# Mutating an antibody Fv against an anti-sigma factor antagonist

The target is an anti-sigma factor antagonist from the Terrabacteria group.

Target sequence: MELDVRATRENGVCVLELHGEVDVYTSPALKERLVAAIEDGCNDIVVALDGVGFIDSSGLGVLVGGLRRAKERGGAIRLVCTRDNILKIFRITGLDKVFPTFATLEEAKEF

Starting Fv, numbered sequentially along each chain: VH: QVQLVQSGAEVKKPGESVKVSCKASGYNFTSHFMHWVRQAPGQGLEWMGWILPAEDYAQYNEKFKGRVTITADKSTSTAYMELSSLRSEDTAVYYCARLEHTKSYWGQGTTVTVSS VL: DIQMTQSPSSLSASVGDRVTITCKASQNIDNDLAWYQQKPGKAPKLLISSASKLQSGVPSRFSGSGSGTDFTLTISSLQPEDFATYFCQQMYELPLTFGQGTKVEIK

Predicted structure:
Amino acid sequence: MELDVRATRENGVCVLELHGEVDVYTSPALKERLVAAIEDGCNDIVVALDGVGFIDSSGLGVLVGGLRRAKERGGAIRLVCTRDNILKIFRITGLDKVFPTFATLEEAKEF
Amino acid sequence: QVQLVQSGAEVKKPGESVKVSCKASGYNFTSHFMHWVRQAPGQGLEWMGWILPAEDYAQYNEKFKGRVTITADKSTSTAYMELSSLRSEDTAVYYCARLEHTKSYWGQGTTVTVSS
Amino acid sequence: DIQMTQSPSSLSASVGDRVTITCKASQNIDNDLAWYQQKPGKAPKLLISSASKLQSGVPSRFSGSGSGTDFTLTISSLQPEDFATYFCQQMYELPLTFGQGTKVEIK
Repeated sequence: MELDVRATRENGVCVLELHGEVDVYTSPALKERLVAAIEDGCNDIVVALDGVGFIDSSGLGVLVGGLRRAKERGGAIRLVCTRDNILKIFRITGLDKVFPTFATLEEAKEF
Repeated sequence: QVQLVQSGAEVKKPGESVKVSCKASGYNFTSHFMHWVRQAPGQGLEWMGWILPAEDYAQYNEKFKGRVTITADKSTSTAYMELSSLRSEDTAVYYCARLEHTKSYWGQGTTVTVSS
Repeated sequence: DIQMTQSPSSLSASVGDRVTITCKASQNIDNDLAWYQQKPGKAPKLLISSASKLQSGVPSRFSGSGSGTDFTLTISSLQPEDFATYFCQQMYELPLTFGQGTKVEIK
């Protein structure tokens, strides 16, 4: 089991807490959980990445596709991440300018 | 074995477009970024953009002012770069590449010559 | 955009010489710098990643150092196959940018 996704819901904000690696083998599971949250009416989604050791282009694609879906419903996807190796991936791809990213879950929920 | 195999050389006139292909093998195409980089004769390397193949989502160097389009076909593991409104200064070797922090893999290059 | 400036632009050297090439970034890029070797008609070949990490299969006579804005590629004892052009590249942010190159020629 390479990726664990824990979903919780508080005051209209859905939090997807990820642990493990997001790659071609695990990104379908992430996509399923993200789509399910959006279809369940959750317009504001926080994806917590501090438990993620690795993310590749397939994982980033799930986040980009999820953002597109959320925006169609007037929603947003925000990130929580303090891990330098993951933050570098978002910086080099320019996705740090696409996804608001916070050091804490509390900050991400209040945005 | 990772391989990136590009389409053959092109000769074009100013104002035309060119579309270069890059077929990937030896890895999972959707799990890696694909970059396009060019090199004019006697010049350094210039990054053109990249694509996220899983979503066919690309970002571009603003220098090209919307003249470049990067796409991917997941069913054939092939990336494409199209450059429109060609000028003589677009004469260059065009490379597809996986540019990662610890590894890089490059196509063999495609020479595009733009002459009147 | 982050500008990468190499020096010298070219140099002439003999087999066995110690060669030093420098690369300066216009802003801090941590250690997110790569060195490439390129021979005529060939694609670039990655030599060093993360400023100092030697790639598998690259001879130990190649080394890299530096962080922040100032970086150095050193060839401790130049071999005949080392006559090529060398580029630095920042991997810190988009757009990715390269140095102009340093051509190492036989004396």

Every structure and effect described here is a prediction, and none rests on a binding measurement.

## Design 1: VH Ala54Met and VL Met91Gln

Together, VH Ala54Met and VL Met91Gln leave the prediction essentially unchanged. In CDR-H2, Ala54 only grazes target Ser57 and Ser58, whereas the longer methionine reaches target Gly61. In CDR-L3, either residue at 91 merely brushes target Ile92. VH Glu55 gains contact with target Gly65, but hydrogen bonds from VH His32 and Gln59 disappear, so gains and losses may cancel. The starting Fv remains the running best.

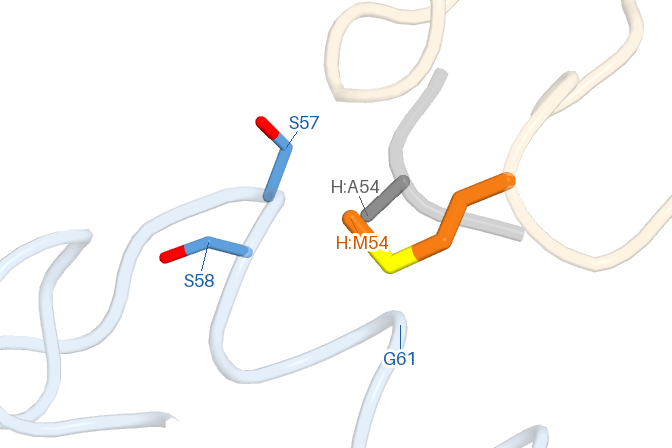
VH Ala54Met beside target Ser57, Ser58 and Gly61, with the old side chain gray, the new one orange and target residues blue. The close-ups each come from a single predicted structure, whose polar contacts are dashed; only those that persist from model to model count as bonds in the text.

## Design 2: VH Asn28Phe

With VH Asn28Phe, the design comes out level in the prediction. Asn28 in CDR-H1 rests against target Val24, and phenylalanine extends that contact to target Tyr25. An aromatic ring suits such neighbors, but the extra contact brings no clear benefit, and Asn28 stays.

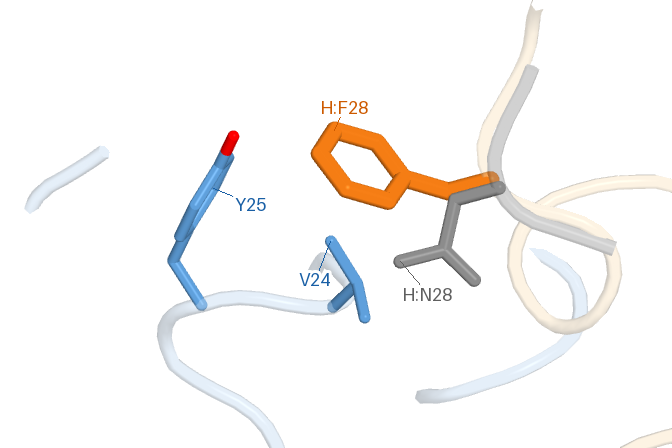
VH Asn28Phe with target Val24 and Tyr25.

## Design 3: VL Tyr92Asp

VL Tyr92Asp is predicted to destabilize the complex severely. Tyr92 in CDR-L3 lies against target Arg91 and shares a backbone hydrogen bond with it. With aspartate, the model finds no reliable placement. A negative charge beside arginine looks attractive, but it probably cannot replace the broad surface of a ring. The mutation is dropped.

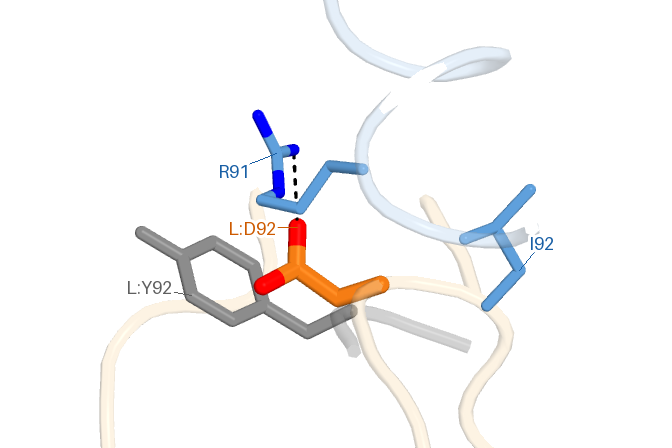
VL Tyr92Asp with target Arg91 and Ile92.

## Design 4: VL Glu93Arg

VL Glu93Arg comes out ahead in the prediction and becomes the running best. Glu93 in CDR-L3 makes only glancing contact with target Arg91 and Ile92, while the new arginine settles against Arg91. Arginines can stack despite their like charges, which may help here, but these contacts do not fully explain the gain.

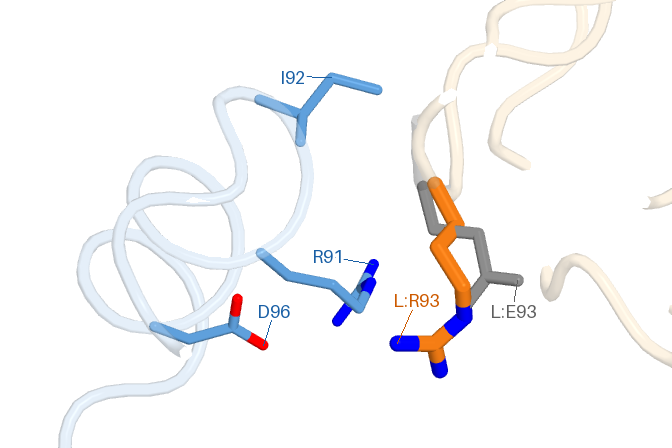
VL Glu93Arg with target Arg91, Ile92 and Asp96.

## Design 5: VL Leu96Tyr

The modelled interface improves with VL Leu96Tyr. Leucine at this CDR-L3 position offers only nonpolar contact to target Ile92. Tyrosine, with a hydroxyl at the tip of its ring, forms a hydrogen bond to that residue's backbone, and VL Leu94 gains contact with target Gly94. The design becomes the running best, carrying VL Arg93 and Tyr96 forward.

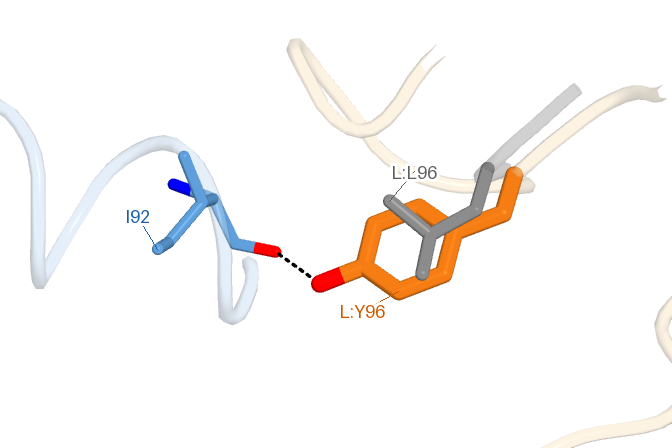
VL Leu96Tyr with target Ile92.

## Design 6: VL Asp30Pro

VL Asp30Pro falls far behind in the prediction and is discarded. Asp30 in CDR-L1 just skims target Arg91, and proline makes no lasting contact with the target. So small a contact change does not explain the loss. Proline restricts the backbone and may distort the loop.

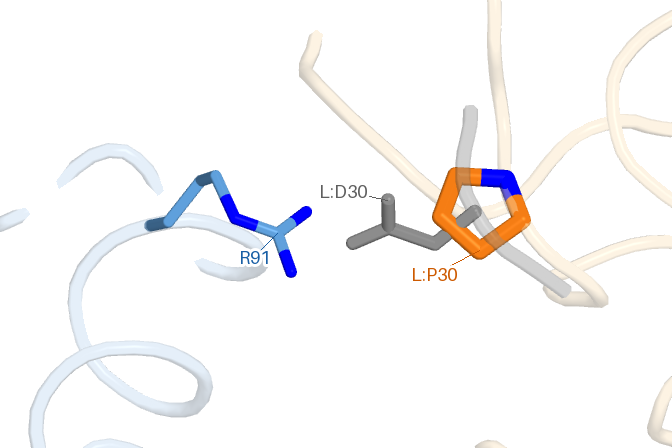
VL Asp30Pro with target Arg91.

## Design 7: VL Leu94His

With VL Leu94His, the modelled interface deteriorates sharply. Leu94 in CDR-L3 sits against target Thr93 and Gly94. Histidine keeps those contacts and even adds a hydrogen bond to the backbone of target Ile92, so the contacts alone do not account for the result. Burying a polar ring may cost more than the bond returns. Leu94 is retained.

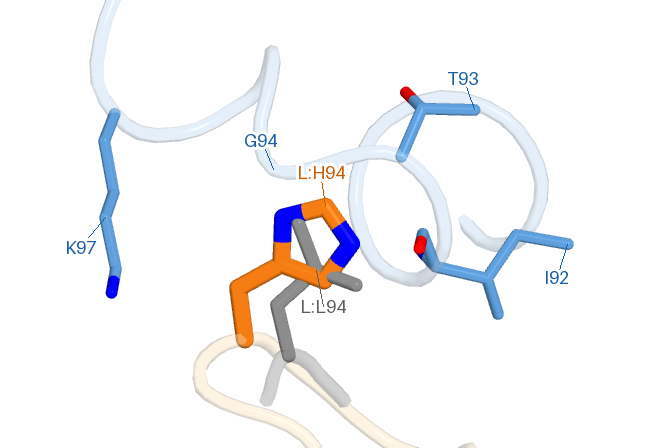
VL Leu94His with target Ile92, Thr93, Gly94 and Lys97.

## Design 8: VH Ser31His and VH His101Leu

The pair VH Ser31His and VH His101Leu is predicted to stabilize the complex. In CDR-H1, His31 preserves serine's backbone hydrogen bond to target Ser57 and also reaches target Val24. In CDR-H3, His101 touches target Ile92, while leucine covers both Ile92 and target Lys88. VH His32 loses its backbone bond to Ser57. The wider packing plausibly outweighs that loss, though neither mutation can be credited alone. Both join the running best.

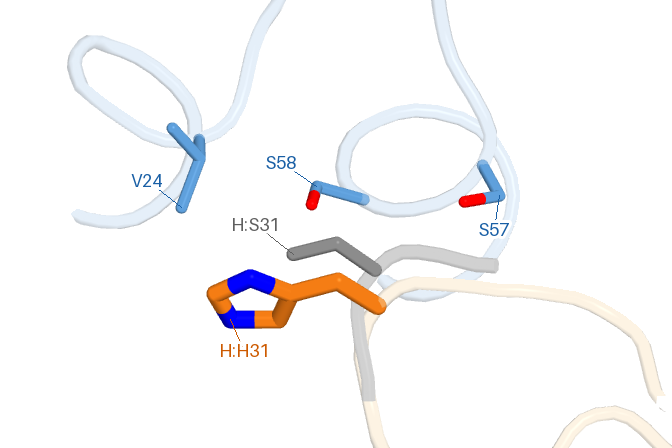
VH Ser31His with target Val24, Ser57 and Ser58.

## Design 9: VL Tyr96Leu

VL Tyr96Leu, which restores the starting residue, comes out behind in the prediction. Tyr96 both touches target Ile92 and bonds to its backbone, whereas the shorter leucine now holds no steady contact. VH Trp50 also loses touch with target Leu95. This agrees with Design 5, and tyrosine stays.

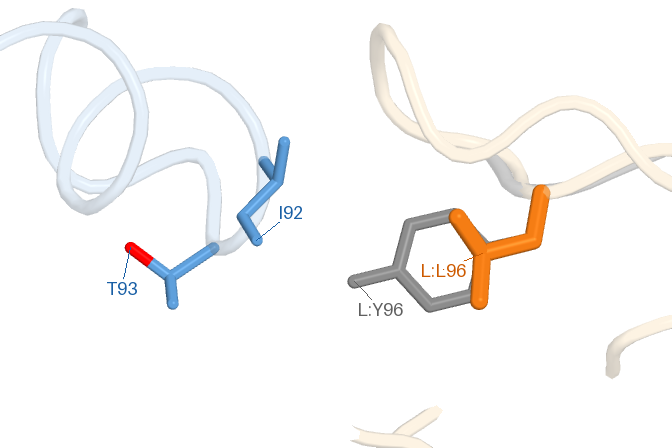
VL Tyr96Leu with target Ile92 and Thr93.

## Design 10: VH Tyr57Glu and VL Tyr96Arg

Combining VH Tyr57Glu with VL Tyr96Arg is predicted to destabilize the complex greatly. In CDR-H2, glutamate still meets target Val64, as Tyr57 does. VL Arg96 keeps a hydrogen bond to the backbone of target Ile92 but gives up tyrosine's packing there. Each mutation puts a charge beside a nonpolar side chain, so either or both could be responsible. Neither is kept.

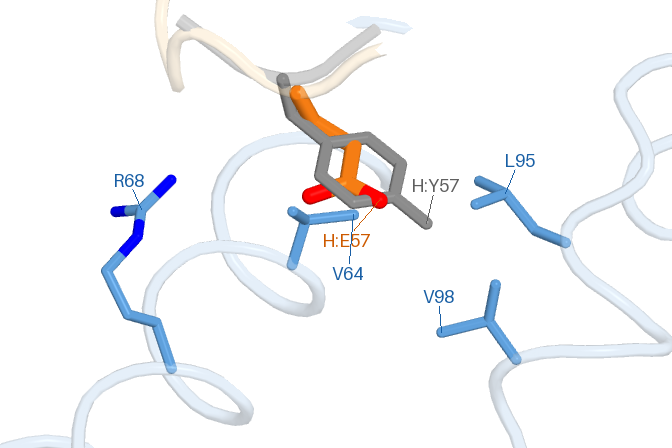
VH Tyr57Glu with target Val64, Arg68, Leu95 and Val98.

## Design 11: VH Phe33Gln

The modelled interface deteriorates with VH Phe33Gln. Phe33 in CDR-H1 spans target Ser57, Leu60 and Thr93, and glutamine trades this for a hydrogen bond to Ser57. VH Leu52 and Tyr57 pick up contacts, while VH Trp50 loses target Leu95. These shifts apparently cannot make up for the nonpolar ring, so Phe33 remains.

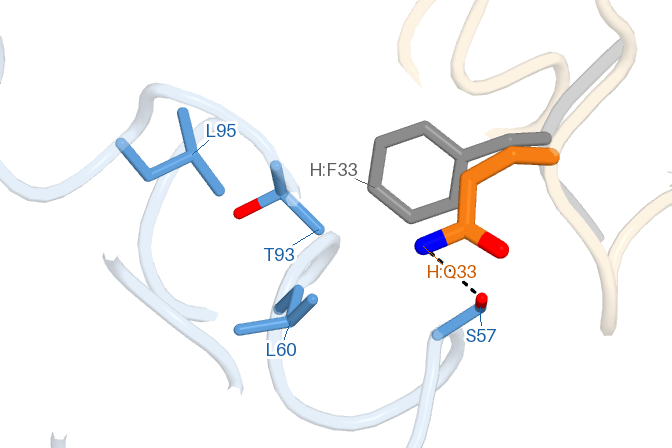
VH Phe33Gln with target Ser57, Leu60, Thr93 and Leu95.

## Design 12: VH Tyr57Thr

VH Tyr57Thr comes out behind the running best in the prediction and is set aside. Both residues contact target Val64, so the contacts give no clear reason. The much smaller threonine may cover this hydrophobic patch less completely.

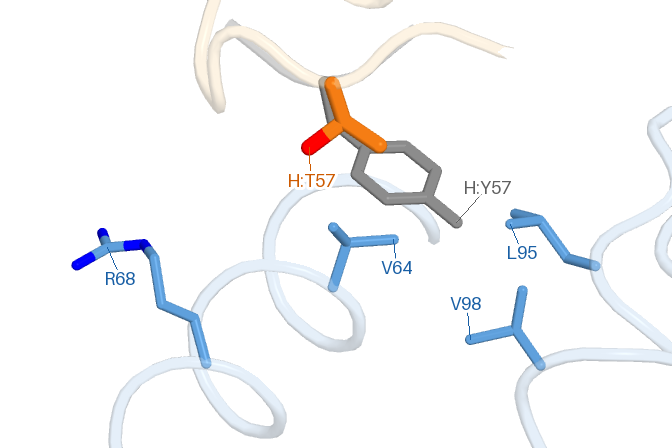
VH Tyr57Thr with target Val64, Arg68, Leu95 and Val98.

## Design 13: VH Leu52Ile and VH Tyr57Pro

With VH Leu52Ile and VH Tyr57Pro, both in CDR-H2, the prediction puts the design far behind. Leu52 touches the target only lightly, while isoleucine presses against target Leu60 and Gly61. Pro57 retains contact with target Val64. VH Glu55 leaves Val64 and forms a salt bridge with target Lys31, and VH His32 regains its bond to target Ser57. Proline may be reshaping the loop, though this pair cannot establish that. The running best stands.

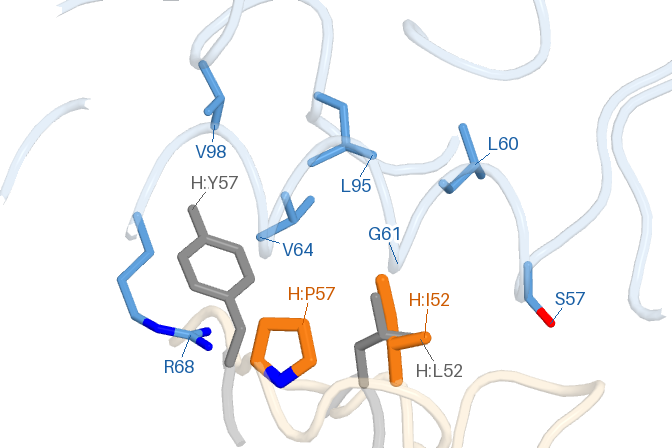
VH Leu52Ile and Tyr57Pro with target Ser57, Leu60, Gly61, Val64, Arg68, Leu95 and Val98.

## Design 14: VL Asp32Ser

VL Asp32Ser is predicted neither to stabilize nor to destabilize the complex appreciably. Asp32 in CDR-L1 forms salt bridges with target Lys88 and Arg91, which serine hardly reaches. Such bridges can be worth little overall, because forming them strips water from the charges. With no gain from the change, Asp32 is kept.

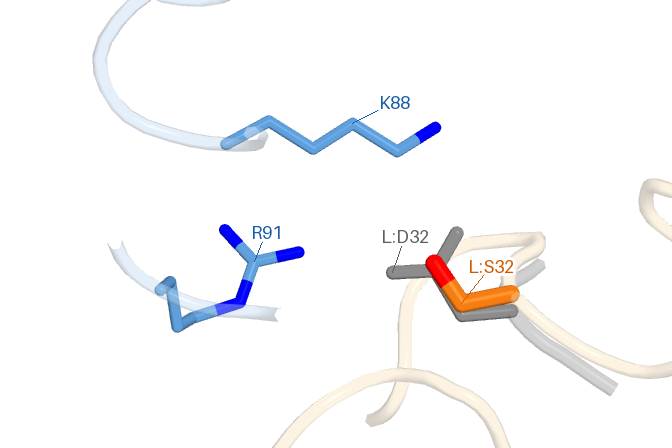
VL Asp32Ser with target Lys88 and Arg91.

## Design 15: VH Leu52Ile and VL Tyr92Phe

The modelled interface holds about steady under VH Leu52Ile and VL Tyr92Phe. Ile52 firms up leucine's faint contact with target Val64, while VH His31 loses its backbone bond to target Ser57. VL Phe92 reproduces tyrosine's packing and backbone bond with target Arg91, suggesting that the ring matters more than the hydroxyl. Isoleucine's tolerance here also points toward proline as the problem in Design 13. Neither mutation is adopted.

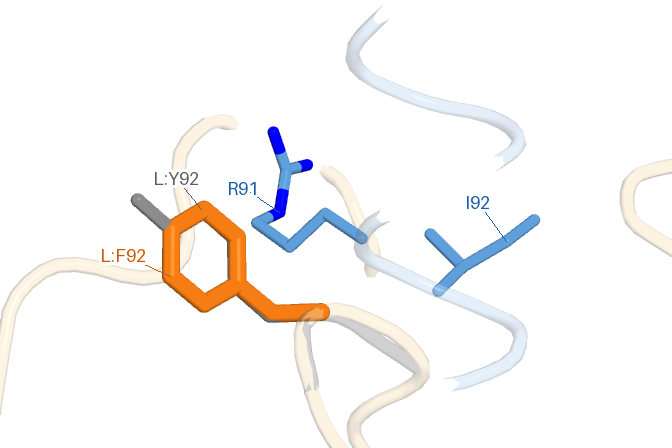
VL Tyr92Phe with target Arg91 and Ile92.

## Design 16: VH Tyr57Trp

VH Tyr57Trp is predicted to destabilize the complex markedly. Tryptophan keeps tyrosine's contact with target Val64 and adds target Leu95. However, VH Trp50 loses both Leu95 and its hydrogen bond to the backbone of target Thr93, and VH Phe33 loses target Leu60. The larger ring seems to crowd its neighbors out of position. Tyr57 stays.

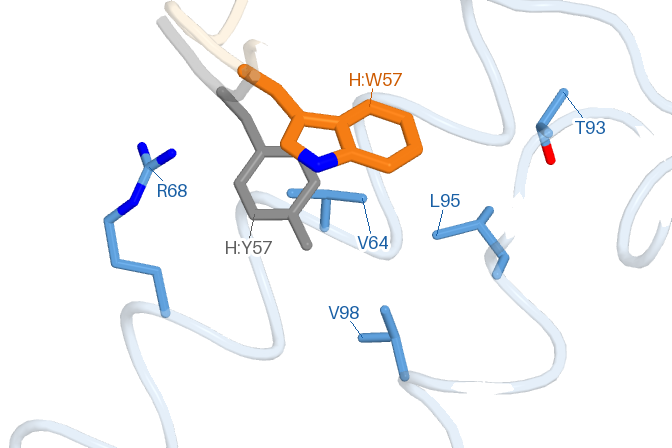
VH Tyr57Trp with target Val64, Arg68, Thr93, Leu95 and Val98.

## Design 17: VH Gln59Asn

The prediction shows little difference for VH Gln59Asn. In the running best, Gln59 in CDR-H2 only brushes target Thr93, Gly94, Leu95 and Val98, and the shorter asparagine just reaches Thr93. There is probably little to lose from such light contacts. The mutation is not carried forward.

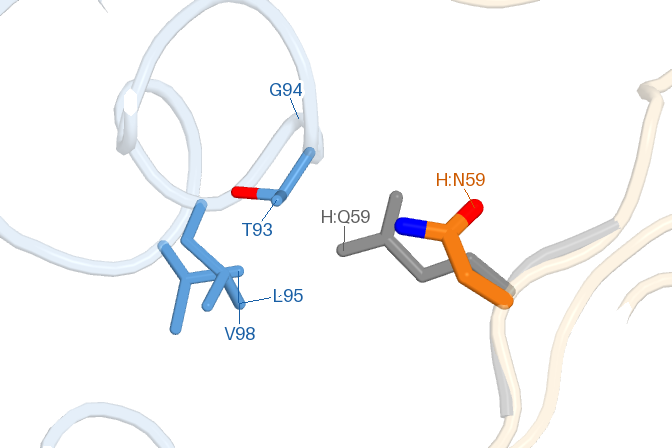
VH Gln59Asn with target Thr93, Gly94, Leu95 and Val98.

## Design 18: VL Arg93Lys and VL Tyr96Lys

VL Arg93Lys and VL Tyr96Lys together come out far behind in the prediction. In the running best, Arg93 lies against target Arg91 and forms a salt bridge with target Asp96, despite the nearby positive charges of Arg91 and target Lys97. Lysine loses the bridge and scarcely meets Arg91. VL Lys96 likewise gives up tyrosine's hydrogen bond and packing with target Ile92. Both sites lose contacts, so the blame cannot be divided, and both mutations are dropped.

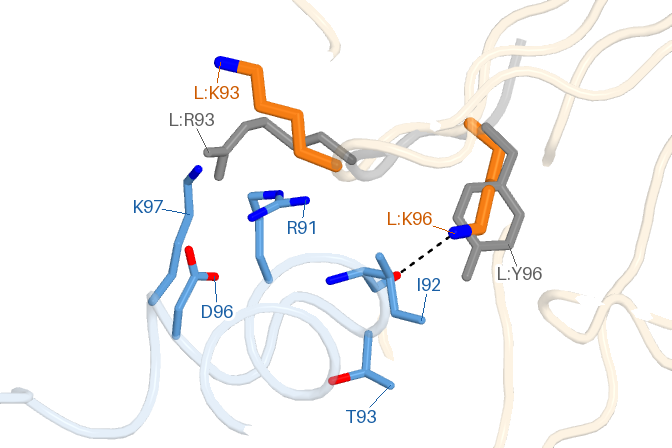
VL Arg93Lys and Tyr96Lys with target Arg91, Ile92, Thr93, Asp96 and Lys97.

## The best design overall

Design 8 is the overall best, carrying VH Ser31His, VH His101Leu, VL Glu93Arg and VL Leu96Tyr. It comes out far ahead of the starting Fv in the prediction, and its interface is modelled with confidence.

Its sequence: VH: QVQLVQSGAEVKKPGESVKVSCKASGYNFTHHFMHWVRQAPGQGLEWMGWILPAEDYAQYNEKFKGRVTITADKSTSTAYMELSSLRSEDTAVYYCARLELTKSYWGQGTTVTVSS VL: DIQMTQSPSSLSASVGDRVTITCKASQNIDNDLAWYQQKPGKAPKLLISSASKLQSGVPSRFSGSGSGTDFTLTISSLQPEDFATYFCQQMYRLPYTFGQGTKVEIK

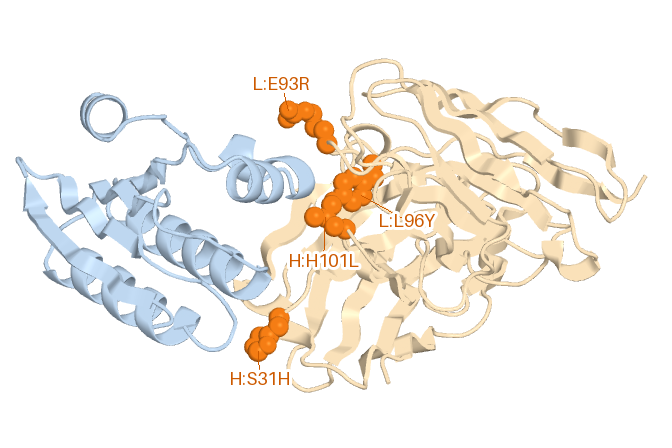
The whole final complex, with the target pale blue, the binder pale orange and side chains that differ from the start as orange spheres.

## What this target wants from a binder

The predictions favor close aromatic and nonpolar packing over the target's helical surface. VH Phe33 covers target Ser57, Leu60 and Thr93, and VH Trp50, never itself mutated, meets Thr93 and Leu95. Beside target Val64, VH 57 does best as tyrosine, with both threonine and tryptophan faring worse. VH His31 and Leu101 are favored as a pair, extending contact to target Val24 and Lys88.

Along target Arg91 to Asp96, the predictions favor an aromatic ring at VL 92, arginine at VL 93, leucine at VL 94 and tyrosine at VL 96, where it combines packing with a bond to the target's backbone. Charge pairing is a less dependable guide. VH Glu55 pairs with target Arg68 but is untested, and the salt bridges of VL Asp32 appear dispensable. VH 28 and 59 tolerate the changes tried.

The predictions argue against trading these packing residues for polar or charged ones, even when a new hydrogen bond appears. They also disfavor proline at VL 30 and probably at VH 57, and extra bulk that displaces neighboring contacts.